Q: The target is a ribbon-helix-helix domain-containing protein from Alphaproteobacteria: MRKFSVIIAGRHATSISLEDEFYAALCALAAERNMTLNKLVTEIDGTRTTPNLSSALRLYVLKSLLEKLKSAQA

The starting antibody Fv, numbered sequentially along each chain, is: VH: QVQLVQSGAEVKKPGASVKVSCKASGYTFIYYLMNWVRQAPRQGLEWMGMILPYNGFTRYAQKFKDRVTMTRDTSTSTVYMELSSLRSEDTAVYYCARLMQVIEENEQNIYWGQGTLVTVSS VL: DIVMTQTPLSLSVTPGQPASISCRSSESLEYSYGIIELYWYLHKPGQPPQLLIYLNSNRYSGVPDRFSGSGSGTDFTLKISRVEAEDVGVYYCMQDYNYRRTFGGGTKVEIK

A: All structures and binding effects here are computed predictions, and none has been checked by experiment.

Q: What do heavy Y54->W and light N98->P do in the first round?

A: They are predicted to be deleterious, so the starting design remains the parent sequence. Heavy Y54 lies against target A24 and A28, while light N98 only grazes target N34 and K39. The variant yields no reliable model of the complex, so contacts cannot show whether the larger ring or proline's constrained backbone is responsible.

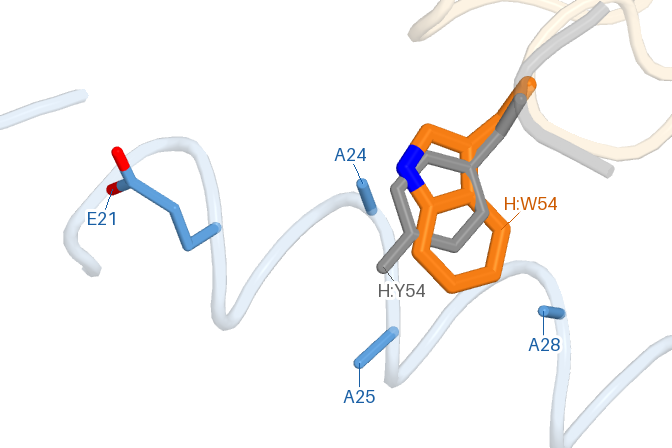
Heavy Y54->W is shown near target E21, A24, A25 and A28, with the old side chain gray, the new one orange and target residues blue. Here and below, any dashes link polar atoms that lie close in one sampled model; the text follows the consensus of the predictions, so the two can differ.

Q: What about heavy L52->F with light Y99->I?

A: The calculation strongly favors them, and both enter the parent sequence. Heavy L52 reaches only target A28, whereas phenylalanine covers A24, C27 and A28, small helix residues that plausibly leave room for a flat ring. Light I99 keeps target A31 and T36 and trades M35 for N34; light Y31 also loses target M35. Neither replacement can be credited alone.

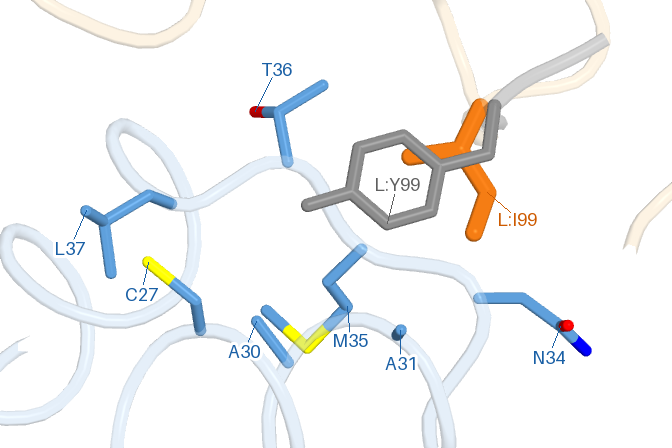
Light Y99->I is shown with target A31, N34, M35 and T36.

Q: How do light Y31->D and Y97->K fare?

A: They are predicted to be neutral and are not kept. Light D31 replaces packing against target K39 with a salt bridge. Light 97 stops packing on that lysine but retains its hydrogen bond to it, which comes from the backbone. Nearby, light Y33 gains contacts and light I35 loses target T42, so gains and losses may cancel.

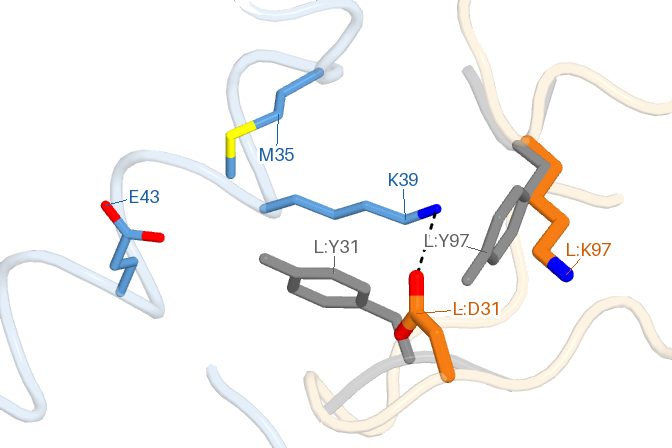
Light Y31->D and Y97->K are shown with target M35, K39 and E43.

Q: And heavy Q101->K with light Y97->E?

A: This pair is strongly disfavored, and the parent sequence stands. Heavy 101 exchanges a backbone hydrogen bond to target N38 for packing on L37, and light E97 forms a salt bridge with target K39. Heavy E104 loses its packing on target R2. The contacts do not readily explain so large a drop, though placing lysine's charge beside a leucine may be costly.

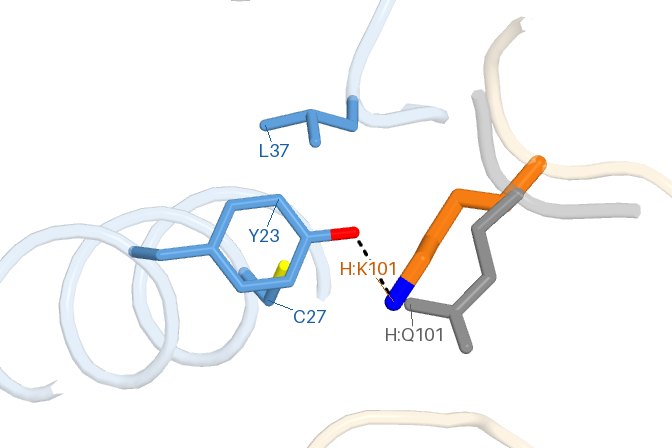
Heavy Q101->K is shown with target Y23, C27 and L37.

Q: What happens with heavy Y31->F and Y32->F?

A: Removing the two hydroxyls is predicted to be deleterious, so both tyrosines stay. Heavy F31 still rests on target D20 and A24, and heavy F32 on target R2, but the hydrogen bond from heavy Y32 to that arginine disappears. That bond is the likeliest cause, although the two replacements are not separated.

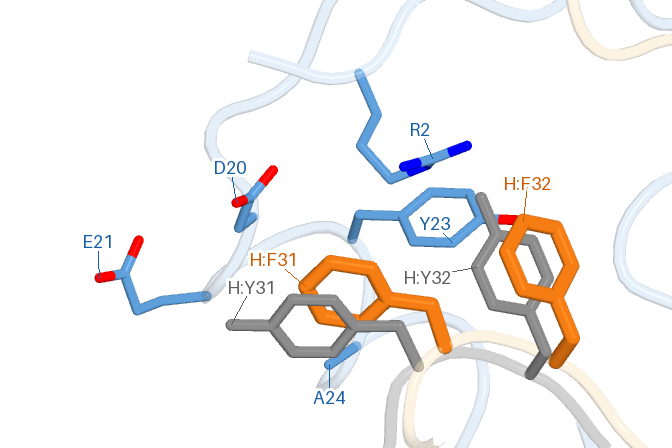
Heavy Y31->F and Y32->F are shown with target R2, D20 and A24.

Q: Suppose the replacements are heavy F52->S and N55->D?

A: The calculation strongly disfavors them, and neither is kept. Serine holds none of the ring's contacts with target A24, C27 and A28. Heavy N55 merely brushes target A28, while aspartate brings a negative charge close to target E32. Lost packing and charge repulsion probably both contribute.

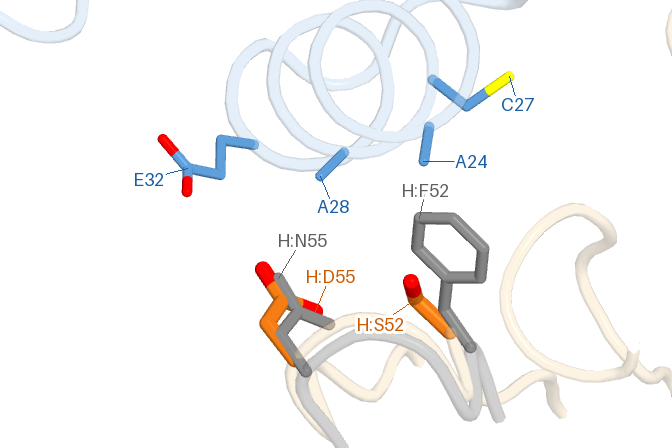
Heavy F52->S and N55->D are shown with target A24, C27, A28 and E32.

Q: How does a round with light Y31->E and N58->F turn out?

A: It comes out neutral in the prediction, leaving the parent sequence unchanged. Light E31 keeps the packing on target K39 and adds a salt bridge. Light F58 lies against target I7 and R11, where asparagine hardly reaches I7. Heavy E104 loses packing on target R2, but it is unclear why the added contacts bring no net gain.

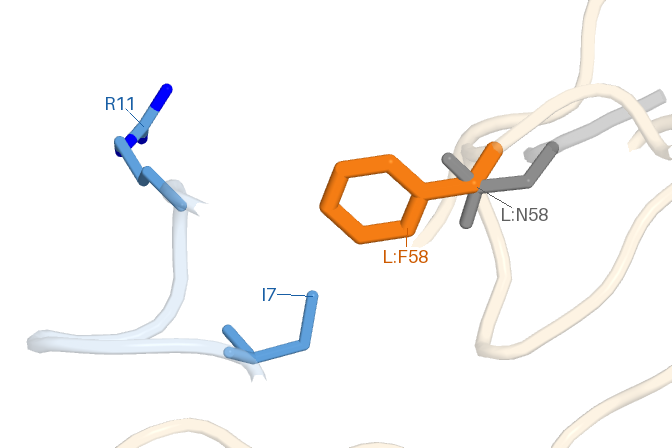
Light N58->F is shown with target I7 and R11.

Q: What of light Y31->D together with light I35->N?

A: These are also predicted to be neutral and are set aside. Here light D31 packs against target K39, as the tyrosine does, without a salt bridge. Light I35 sits on target K39 and T42, whereas asparagine only skims those and neighboring residues. The isoleucine's packing therefore seems dispensable in this setting.

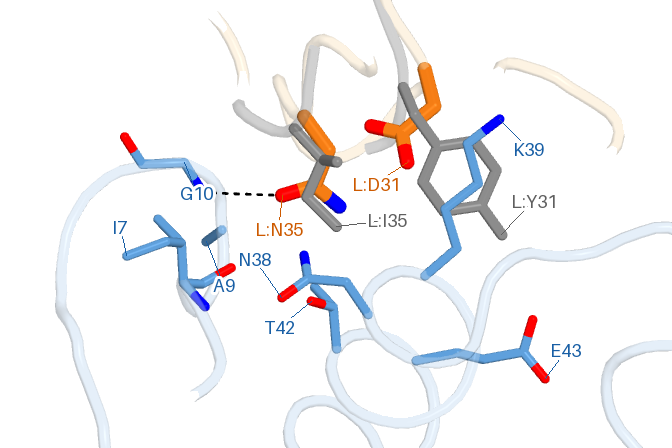
Light I35->N and Y31->D are shown with target I7, N38, K39 and T42.

Q: And heavy E105->W with light I99->Y?

A: The predicted effect is strongly deleterious, so neither carries forward. Heavy E105 hydrogen-bonds to target S5 and S15, and tryptophan gives up both bonds to lie on target K3. Light Y99 touches more than isoleucine does, adding target A30 and M35, including a bond to the M35 backbone. The lost serine bonds or a poorer fit of the bulky tyrosine could be responsible.

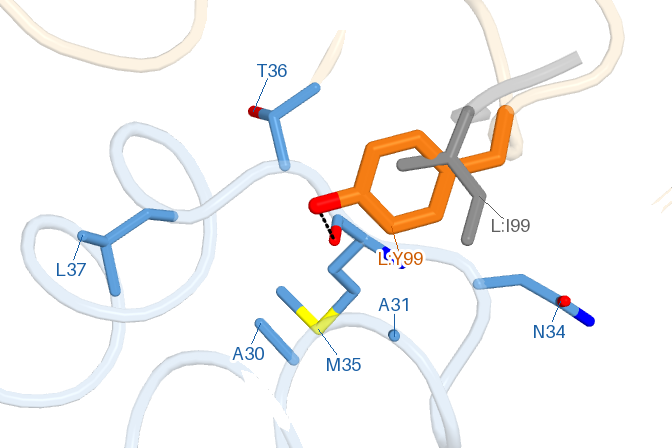
Light I99->Y is shown with target A30, A31, N34, M35 and T36.

Q: What follows from heavy F57->Y and light Y33->N?

A: They are strongly disfavored, and the parent sequence is retained. Beforehand, heavy F57 rests on target A31 and light Y33 on target T42. The variant cannot be placed on the target with confidence, so there are no new contacts to explain the result.

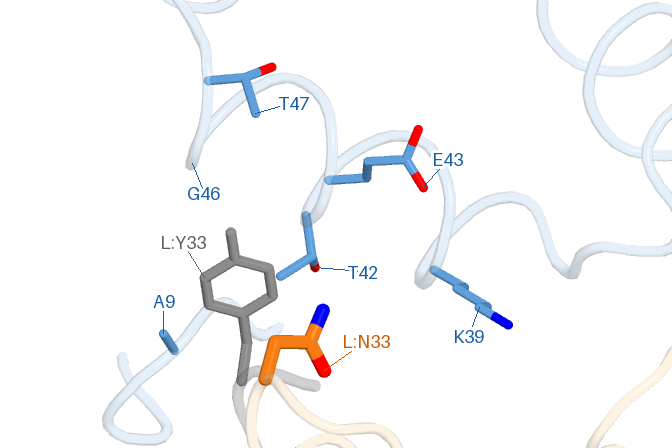
Light Y33->N is shown with target A9, K39, T42 and E43.

Q: How about heavy Q101->W with light Y31->D?

A: This pair is predicted to be beneficial, and both join the parent sequence. Heavy 101 gives up its backbone hydrogen bond to target N38 and spreads an indole ring over target C27, T36 and L37. Light 31 goes from packing on target K39 to a salt bridge with it. Since the earlier pairs containing light D31 are neutral, the tryptophan's largely nonpolar packing is a plausible contributor, but no variant isolates it.

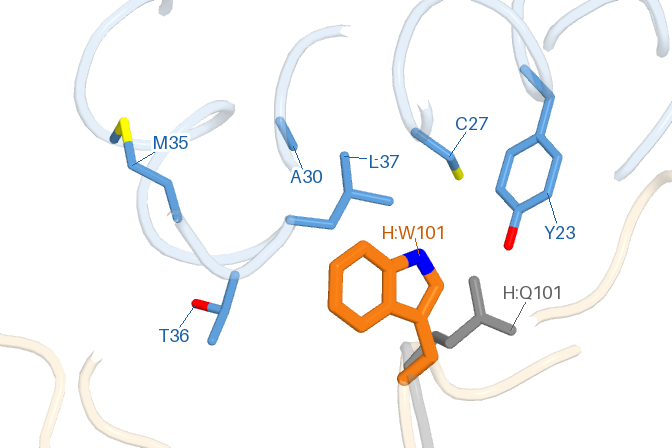
Heavy Q101->W is shown with target C27, T36 and L37.

Q: What do heavy L33->F and light N58->Y do?

A: The calculation favors them by a wide margin, and the parent sequence takes both. Heavy L33 has no stable contact, while phenylalanine reaches target A31. Light Y58 turns a glancing touch on target I7 into packing. Both rings appear to fill space beside nonpolar residues. Elsewhere, the hydrogen bond to target R2 passes from heavy Y32 to the backbone of heavy Y31, and heavy I103 gains packing on target S5.

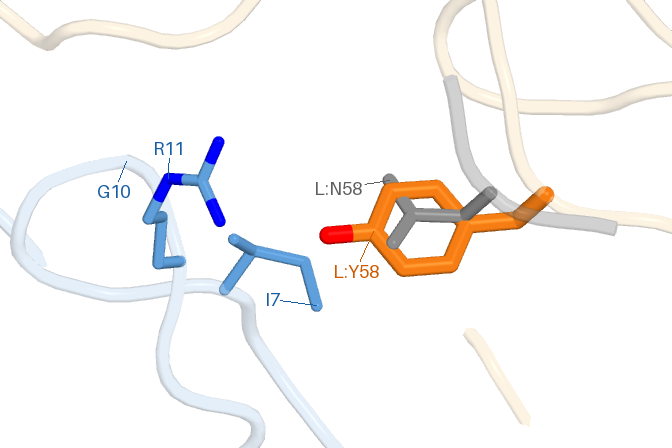
Light N58->Y is shown with target I7, G10 and R11.

Q: What is the result of heavy N55->P and E105->K?

A: They are predicted to be deleterious and are dropped. Heavy 55 only grazes target A28 either way. Heavy E105 now has just a faint contact with target S5, and lysine makes no lasting one, while heavy V102 loses target Y23. These small changes explain little, though the reversed charge or a stiffened loop might matter.

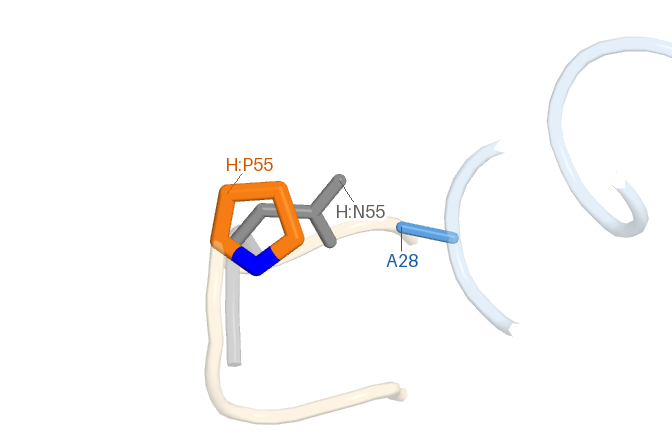
Heavy N55->P is shown with target A28.

Q: And a round with heavy W101->Y and E104->A?

A: The calculation disfavors it, so the parent sequence holds. Heavy Y101 keeps target C27 and L37 and bonds to the L37 backbone, but no longer covers T36. Alanine at heavy 104 removes the salt bridge with target R2. The smaller ring, the missing charge or both seem to outweigh new contacts between heavy E105 and target K3.

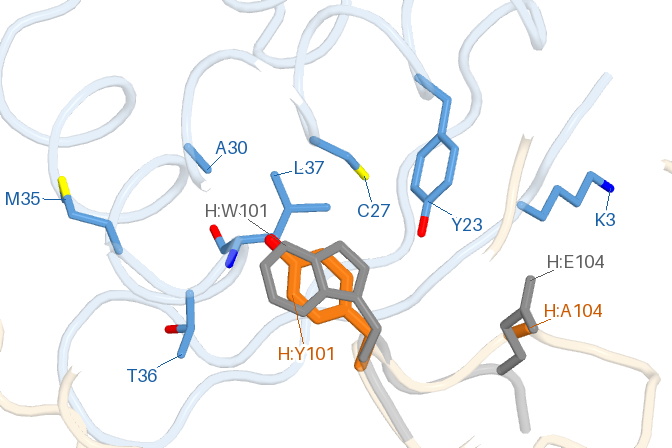
Heavy W101->Y and E104->A are shown with target K3, C27, T36 and L37.

Q: Where do light I35->H and I99->Y lead?

A: They are predicted to be strongly deleterious, and neither is adopted. Histidine keeps the isoleucine's contacts with target I7 and N38 and adds hydrogen bonds to T42 and the backbone of I7 and A9. Light Y99 bonds to the backbone of target A31 and M35 but loses T36. Heavy R59, W101 and I103 lose packing on target N34, T36 and S5, respectively. The new bonds may not repay the cost of shedding water and disturbing that packing.

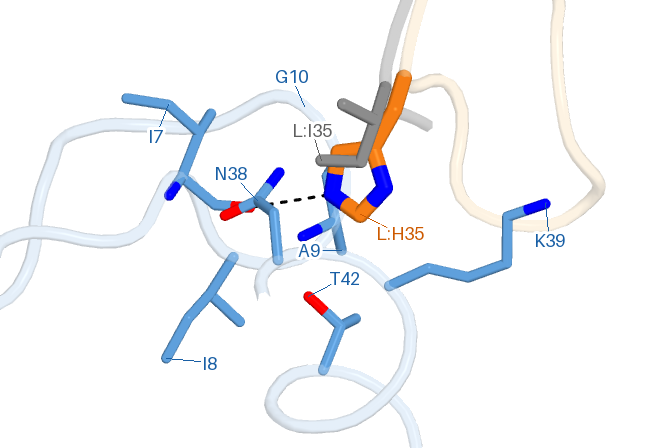
Light I35->H is shown with target I7, A9, N38 and T42.

Q: What about heavy F57->R and V102->L?

A: The pair is heavily disfavored and is not kept. Arginine loses the ring's contact with target A31 and finds no stable substitute. Heavy L102 meets target F4, Y23 and L37 just as valine does, although neighboring heavy I103 loses packing on target S5. The missing ring is the more visible explanation, but crowding by leucine is also possible.

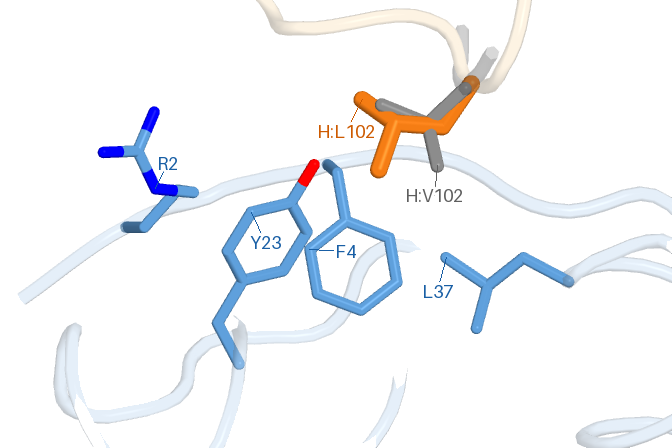
Heavy V102->L is shown with target R2, F4, Y23 and L37.

Q: How do heavy I103->L and light D31->G compare with the parent sequence?

A: They are predicted to be neutral, so it stays as it is. Leucine loses target I7 but preserves the packing and backbone-to-backbone hydrogen bond with target S5. Glycine removes the salt bridge to target K39. That bridge may be worth little, or new bonds from heavy E104 and E105 to target Y23 and K3 may compensate.

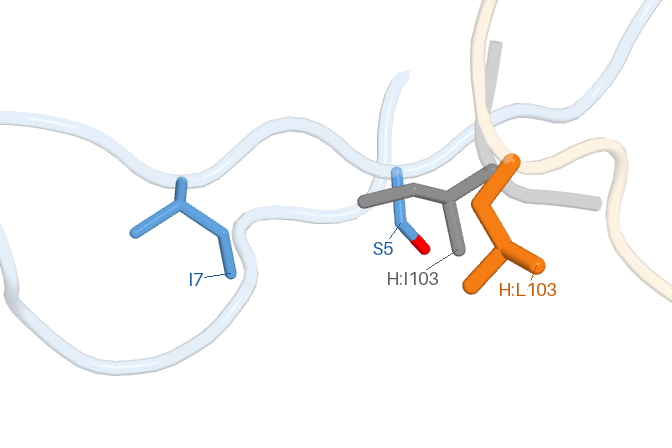
Heavy I103->L is shown with target S5 and I7.

Q: And light Y97->S with light I99->G?

A: These are disfavored by the calculation and left out. Light S97 retains the backbone hydrogen bond to target K39. Glycine gives up the isoleucine's packing across target A31, N34, M35 and T36, leaving only a slight touch on N34. That uncovered patch is a likely cause, though the serine may share in the loss.

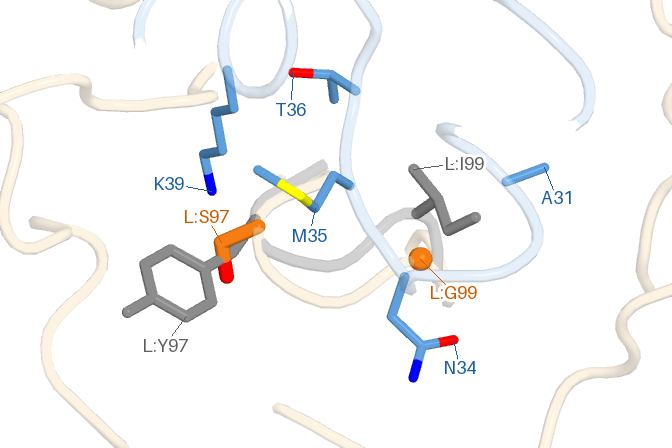
Light I99->G and Y97->S are shown with target A31, N34, M35, T36 and K39.

Q: Which design ranks best overall?

A: It carries heavy L33->F, L52->F and Q101->W, with light Y31->D, N58->Y and Y99->I. The calculation strongly favors it over the start and models its interface with confidence. Its sequence is: VH: QVQLVQSGAEVKKPGASVKVSCKASGYTFIYYFMNWVRQAPRQGLEWMGMIFPYNGFTRYAQKFKDRVTMTRDTSTSTVYMELSSLRSEDTAVYYCARLMWVIEENEQNIYWGQGTLVTVSS VL: DIVMTQTPLSLSVTPGQPASISCRSSESLEDSYGIIELYWYLHKPGQPPQLLIYLNSYRYSGVPDRFSGSGSGTDFTLKISRVEAEDVGVYYCMQDYNIRRTFGGGTKVEIK

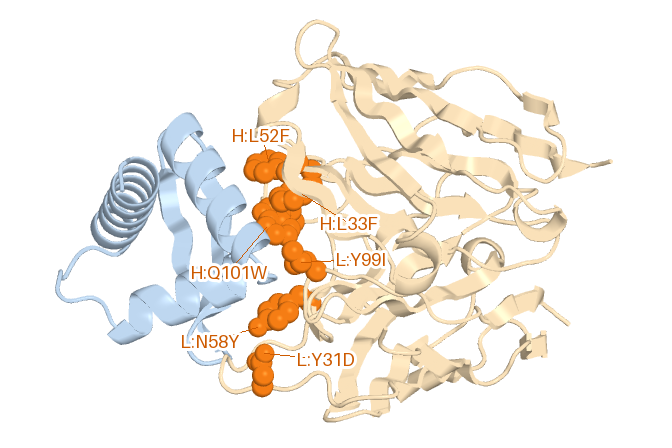
The whole final complex is shown with the target pale blue, the binder pale orange and side chains that differ from the start as orange spheres.

Q: What does this target want from a binder?

A: The predictions favor aromatic rings over the small side chains of the target helix at A24, C27, A28 and A31, supplied by heavy F33, F52, Y54, F57 and W101. They also favor a medium-sized aliphatic residue, light I99, against the target loop from N34 to T36. Along the target strand, the best model has heavy V102 on F4, heavy I103 pairing its backbone with S5, and light Y58 on I7. Target R2 is met by the acid of heavy E104 and the ring of heavy Y32. Light 31, beside target K39, appears tolerant, with an acid optional.

The predictions disfavor variants that strip the rings from heavy 52 or 57, put tyrosine or glycine at light 99, bring an acid near target E32, place lysine at heavy 101, or replace heavy E104 or E105. Because the replacements come in pairs, each of these preferences is an inference. Overall, the calculation favors well-fitted nonpolar packing, and extra hydrogen bonds or salt bridges do not reliably improve predicted binding.